Fitting a nanobody to a YopX domain protein

How can a binder cover exposed hydrophobic side chains while also accommodating the charges and backbone groups among them? That is the problem posed by this site on a YopX domain-containing protein from Thalassavirus, where strands and loops mix all three.

Target sequence: MKNFECVITSTQPDKYGNVITKEALEKFVGQSKHVYNSFDFSKPPVGMVQHTEIKGDMLIGRGTICDEFLEINDAFFVAPSFLIIKEGEENGHSVYEELEVMDYGLVLDHSDECATPIKEIK

Starting nanobody: QVQLQESGGGLVQPGGSLRLSCAASGSVSGILMIGWYRQPPGKQREWVATITKQGRLLYADSVKGRFAISRDNAKNTVYLQMNDLKPEDTAVYYCNARLAFPRSWGQGTQVTVSS

Residues are numbered sequentially along each chain, not by an antibody scheme. All structures are models, and every verdict on binding is a prediction drawn from them. Each mutant is built on the baseline, the best design so far, and compared with it.

Problem. What happens when p.Leu32Phe in the binder's CDR1 loop accompanies p.Arg103Ile in CDR3?

Solution. The mutant scores far below the baseline and has no reliable pose. Originally, Leu32 rests against target Phe39, while Arg103 lies on target Ile84, forms a salt bridge with Glu87 and hydrogen-bonds to Ser94. Isoleucine can make neither polar contact, and phenylalanine needs more room than leucine. Either could be responsible.

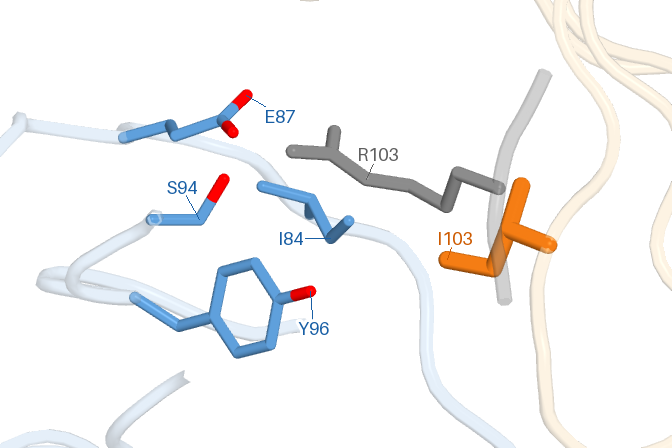
Replacement p.Arg103Ile near target Ile84, Glu87 and Ser94, with the old side chain gray, the new one orange and target residues blue. These views use one predicted model apiece and draw its polar contacts as dashes; some don't hold up in repeat predictions, and the text doesn't count them.

Problem. How does p.Leu58Asp in CDR2 fare with p.Arg103Lys?

Solution. This pair also lands far below the baseline, without a dependable placement. Aspartate puts a charge where Leu58 covers the hydrophobic target Met102, which is probably costly. Lysine keeps the charge at 103 but has fewer hydrogen-bonding options than arginine, so it may contribute too.

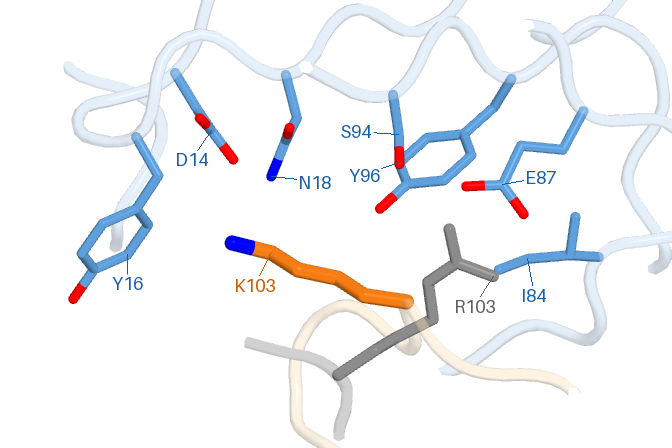
Replacement p.Arg103Lys near target Ile84, Glu87 and Ser94.

Problem. What follows from p.Thr52Leu in CDR2 and p.Phe101Trp in CDR3?

Solution. The design scores far below the baseline, and its position is uncertain. Thr52 only grazes target Met102, whereas Phe101 nestles against target Tyr16 and Ser111. Both replacements add bulk, so crowding at either is plausible.

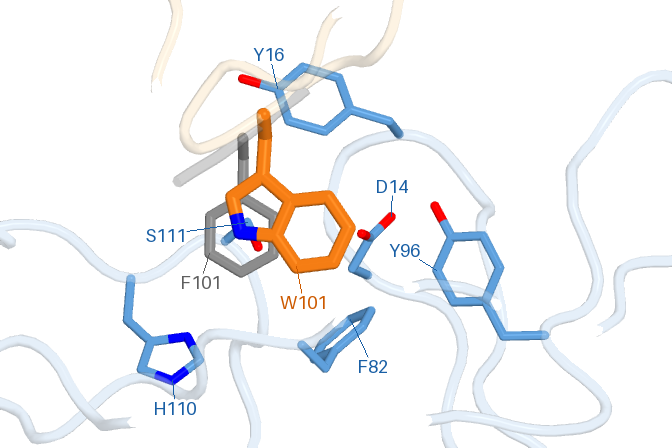
Replacement p.Phe101Trp near target Tyr16, His110 and Ser111.

Problem. What do p.Ala100Val and p.Arg103Gln do together in CDR3?

Solution. They score far above the baseline, and both are carried forward. Val100 meets target Phe39 as alanine did, with more nonpolar surface. Gln103 keeps the hydrogen bond to target Ser94 but gives up the Glu87 salt bridge and Ile84 contact. Binder Arg98 now reaches target Ile84, and binder Phe101 reaches target His110. The loop may be settling more snugly, though neither replacement can be credited alone.

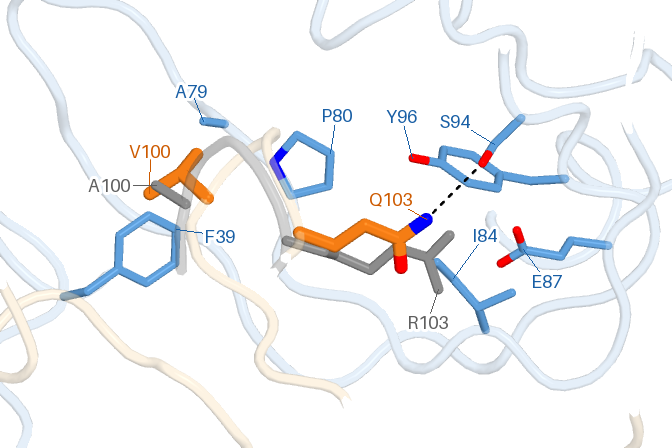
Replacements p.Ala100Val and p.Arg103Gln with target Phe39, Ile84, Glu87 and Ser94.

Problem. Where does p.Met33Tyr in CDR1, combined with p.Arg98Glu in CDR3, leave the design?

Solution. It scores far below the baseline, with no trustworthy pose. Met33 lies against target Phe82 and Leu83, and Arg98 against target Phe82 and Ile84. The mutant brings a hydroxyl-bearing ring and a negative charge to this hydrophobic stretch of strand, and either may fit poorly.

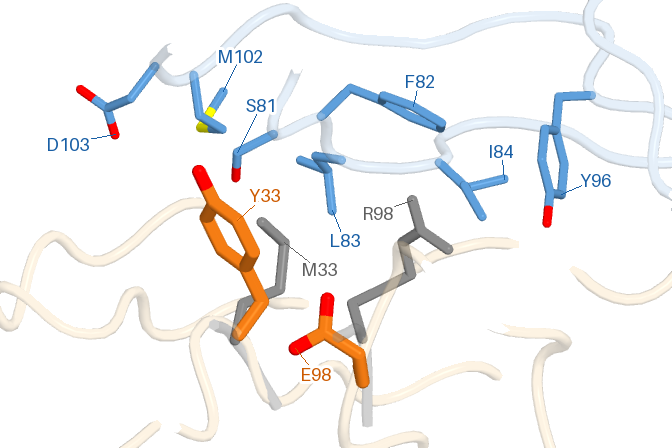
Replacements p.Met33Tyr and p.Arg98Glu, laid onto the earlier pose near target Phe82, Leu83 and Ile84.

Problem. What is the effect of p.Arg98Lys alone?

Solution. The mutant scores above the baseline and takes its place. Lys98 touches the same target residues, Phe82 and Ile84, so the contacts do not explain the gain. Perhaps its slimmer tip fits more easily while the hydrocarbon stem and positive charge remain.

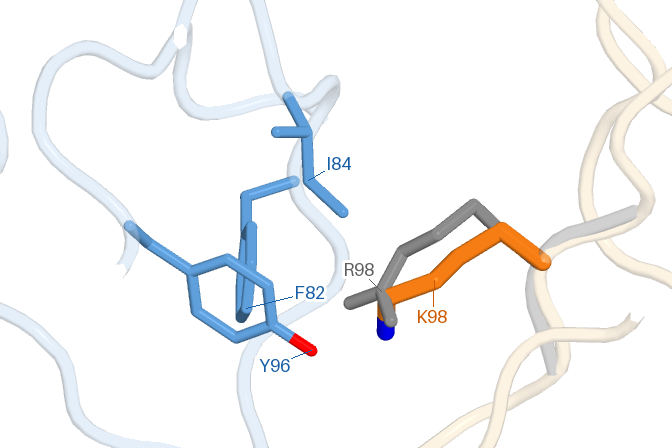
Replacement p.Arg98Lys beside target Phe82 and Ile84.

Problem. How does p.Leu32Ile perform alongside p.Phe101Val?

Solution. The result is far below the baseline, with the binding arrangement unresolved. Phe101 by now touches target Tyr16, Ala79, His110 and Ser111, a span valine is unlikely to cover. Isoleucine branches closer to the backbone than leucine and may meet target Phe39 differently. The two effects cannot be separated.

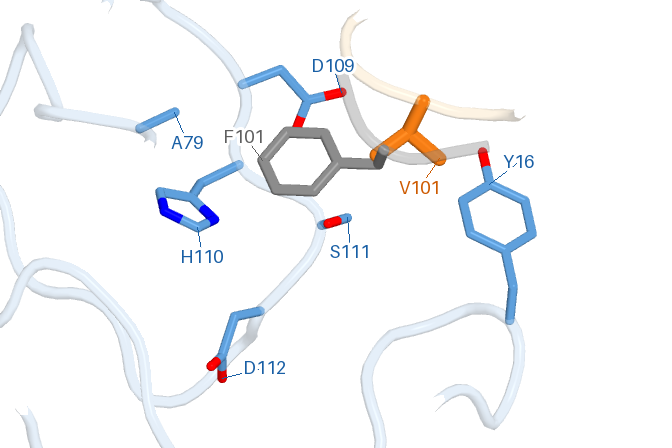
Replacement p.Phe101Val among target Tyr16, Ala79, His110 and Ser111.

Problem. What does p.Thr52Ile do by itself?

Solution. It scores far below the baseline and yields no convincing pose. The marginal contact between Thr52 and target Met102 hardly accounts for this. Threonine's small size or hydroxyl may help shape CDR2, which would also fit the earlier mutant carrying leucine here.

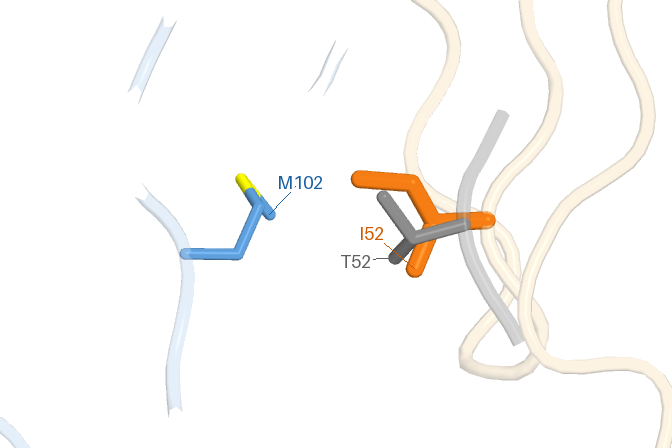
Replacement p.Thr52Ile next to target Met102.

Problem. What comes of p.Lys98Glu?

Solution. This single replacement puts the design far below the baseline, and no reliable complex emerges. Lysine lays a long stem over target Phe82 and Ile84. Glutamate is shorter and oppositely charged, and probably holds its carboxylate too near that hydrophobic surface. It could likewise account for the earlier result with Tyr33 and Glu98.

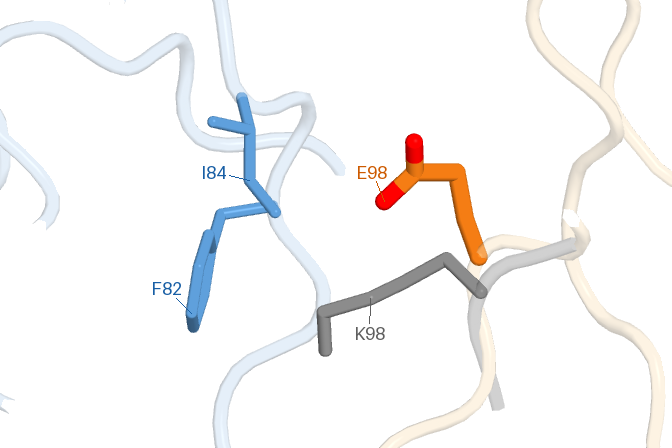
Replacement p.Lys98Glu, laid onto the earlier pose beside target Phe82 and Ile84.

Problem. How does the binder respond to p.Leu32Pro with p.Phe101Trp?

Solution. It scores far below the baseline and cannot be placed with confidence. Proline constrains the backbone where leucine meets target Phe39, and tryptophan may overfill the space by target Tyr16 and His110. Both mutants with Trp101 fare badly, but each has a second replacement.

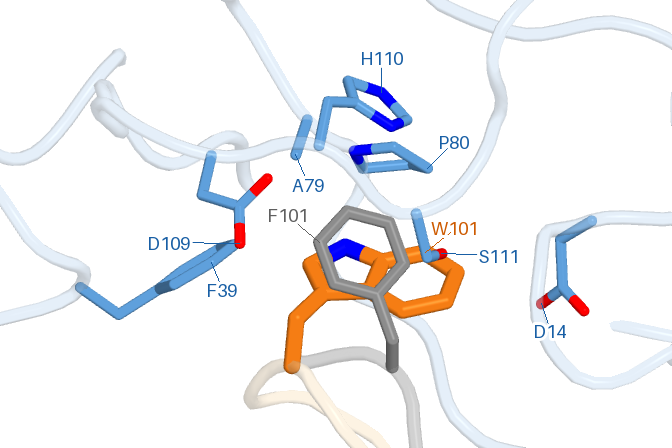
Replacement p.Phe101Trp near target Ala79, His110 and Ser111.

Problem. What results from p.Lys98Tyr together with p.Val100Met?

Solution. The pair falls far below the baseline, again lacking a credible pose. A rigid ring replaces the flexible lysine over target Phe82 and Ile84, and a longer chain replaces valine at target Phe39. Both suit hydrophobic partners in principle, so shape or the lost charge may be the obstacle.

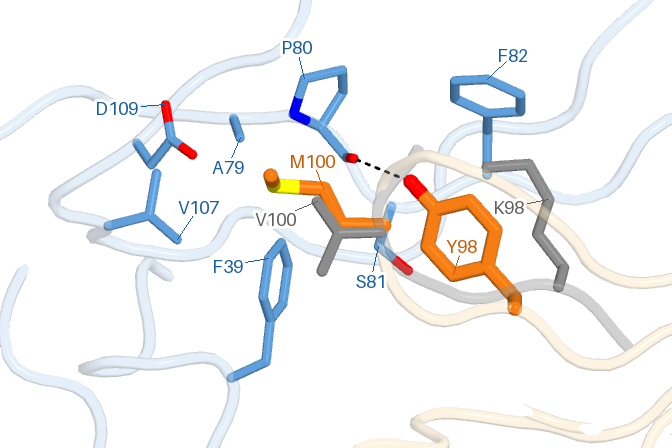
Replacements p.Lys98Tyr and p.Val100Met near target Phe39 and Phe82.

Problem. How do p.Met33Phe in CDR1 and p.Lys53Met in CDR2 compare with the baseline?

Solution. They score about level with it, and neither is kept. Phe33 retains target Phe82 and Leu83 and adds Ser81 and Met102, while Met53 leans on target Phe41 as lysine did. In the framework, Tyr37 gains contact with target Ile84, and Gln44 hydrogen-bonds to target Glu97 and the Glu87 backbone. Binder Phe101, however, loses target Ala79. More contacts need not mean stronger predicted binding.

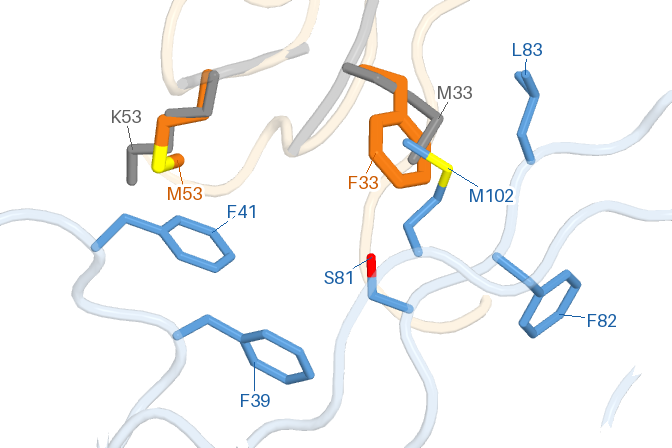
Replacements p.Met33Phe and p.Lys53Met with target Phe41, Phe82, Leu83 and Met102.

Problem. What does p.Phe101Glu do alone?

Solution. The mutant scores far below the baseline. Glu101 still touches target Tyr16 and hydrogen-bonds to Ser111, but it loses Ala79 and His110 and sits near the like charge of Asp14. Binder Pro102 also lets go of target Tyr16, and binder Gln103 of target Ser94. Repulsion and the missing ring probably unsettle the loop together.

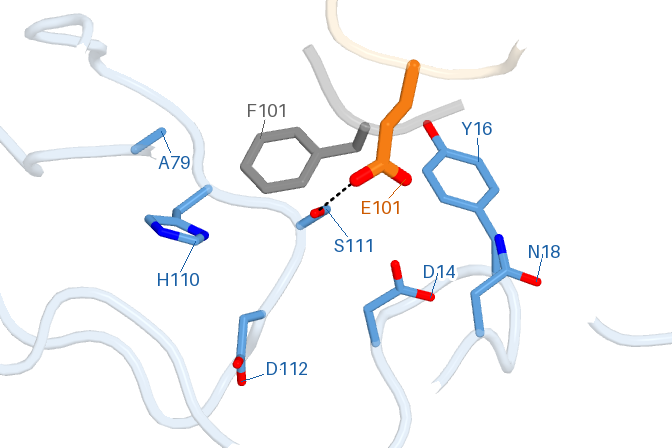
Replacement p.Phe101Glu near target Asp14, Tyr16 and Ser111.

Problem. What is the outcome of p.Leu32Gly?

Solution. It scores far below the baseline, leaving the pose in doubt. Glycine removes the side chain that meets target Phe39 and makes the backbone more flexible. Since mutants with phenylalanine, isoleucine and proline here also fare badly, leucine's particular shape may matter, although only glycine is tested alone.

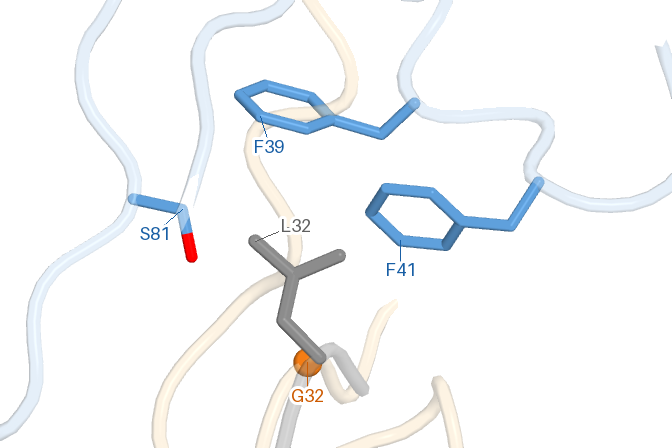
Replacement p.Leu32Gly, laid onto the earlier pose near target Phe39 and Phe41.

Problem. How does p.Met33Leu in CDR1 fare with p.Pro102Thr in CDR3?

Solution. The combination scores above the baseline, and both replacements are adopted. Leu33 keeps target Phe82 and Leu83 and adds Met102, while Thr102 rests on target Tyr16 as proline did. Leucine may fill its hydrophobic patch well, or threonine may relax the loop; the share of each is unknown.

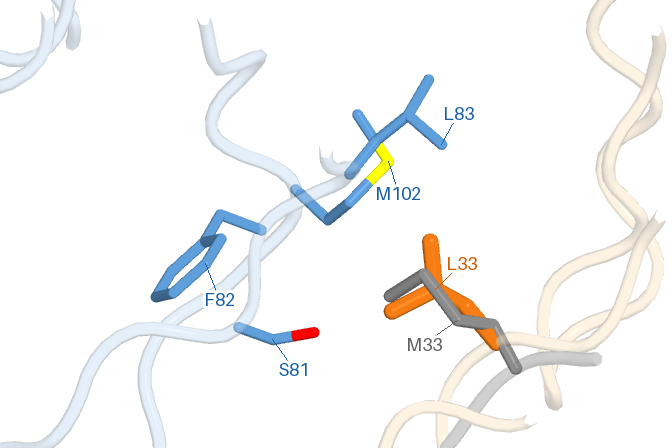
Replacement p.Met33Leu against target Phe82, Leu83 and Met102.

Problem. What happens with p.Lys98Gln and p.Phe101Tyr?

Solution. This mutant scores below the baseline. Gln98 hydrogen-bonds to the backbone of target Phe82 and Ile84 and still lies against Ile84, but no longer against Phe82. Tyr101 keeps the phenylalanine's contacts and adds a hydrogen bond to the backbone of target Asp109. Binder Leu33 also loses target Phe82. The new bonds apparently do not repay the lost packing, perhaps because polar groups must shed water to form them.

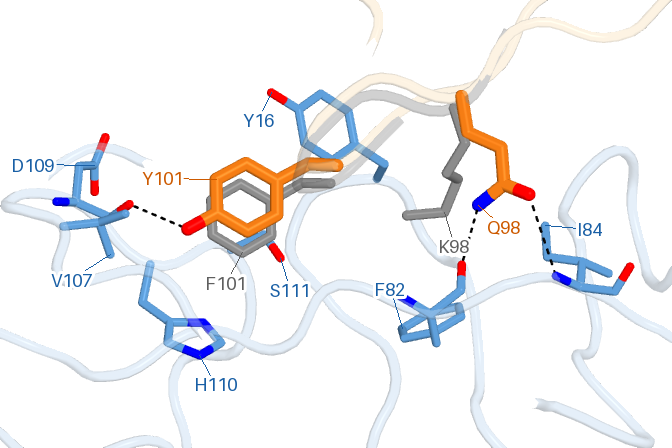
Replacements p.Lys98Gln and p.Phe101Tyr with target Tyr16, Phe82, Ile84 and Asp109.

Problem. Where does p.Leu33Val place the design?

Solution. It comes in below the baseline. Leucine sits firmly against target Phe82, Leu83 and Met102, whereas valine only brushes Ser81, Phe82 and Met102. Binder Thr52 now meets target Met102, evidently without compensating. Valine seems too short for a patch that methionine, leucine and phenylalanine all reach.

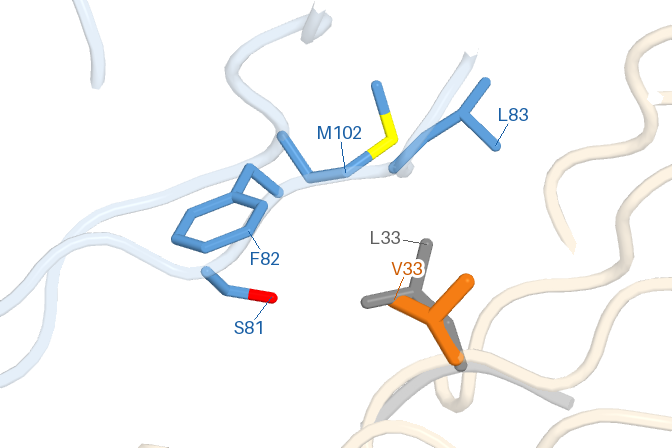
Replacement p.Leu33Val near target Ser81, Phe82, Leu83 and Met102.

The best design overall carries p.Met33Leu, p.Arg98Lys, p.Ala100Val, p.Pro102Thr and p.Arg103Gln. It scores far above the starting nanobody, and its interface is predicted with confidence.

Final nanobody: QVQLQESGGGLVQPGGSLRLSCAASGSVSGILLIGWYRQPPGKQREWVATITKQGRLLYADSVKGRFAISRDNAKNTVYLQMNDLKPEDTAVYYCNAKLVFTQSWGQGTQVTVSS

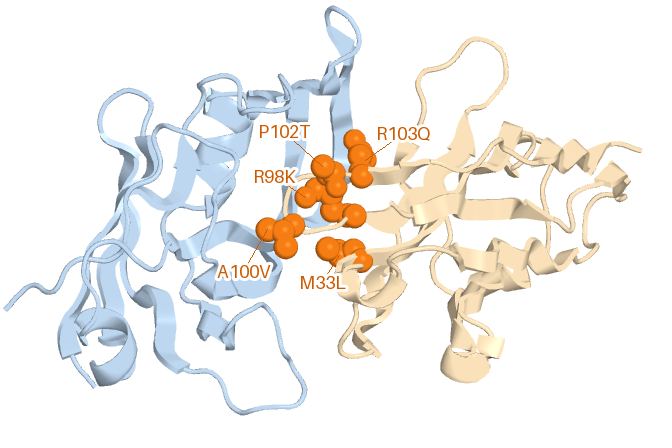
The whole final complex, with the target pale blue, the binder pale orange and side chains that differ from the start as orange spheres.

For this target, the predictions favor well-fitted hydrophobic cover of the strand from Phe82 to Ile85 and of nearby Met102. The binder supplies it with leucine at 33, the stem of lysine at 98, and the unchanged Trp47, Thr50 and Leu58, while its Tyr37 hydrogen-bonds to the target's Ile84 backbone. On the target's loops, the favored arrangement sets binder Leu32 and Val100 against Phe39, binder Lys53 and Gln54 against Phe41, and the ring of binder Phe101 among Tyr16, His110 and Ser111, with Thr102 alongside.

Polar side chains complete the modeled interface. Binder Gln103 hydrogen-bonds to target Glu87 and Ser94, binder Arg45 forms a salt bridge with that glutamate, and binder Gln54 hydrogen-bonds to target Asp103. Binder Arg56 remains close to the like charge of target Lys33, with untested consequences.

The predictions argue against glutamate at binder positions 98 or 101, glycine at 32, a side chain as short as valine at 33, and a larger hydrophobic residue at 52. They also discourage trading packing on target Phe82 for extra hydrogen bonds, though that lesson rests on a paired replacement.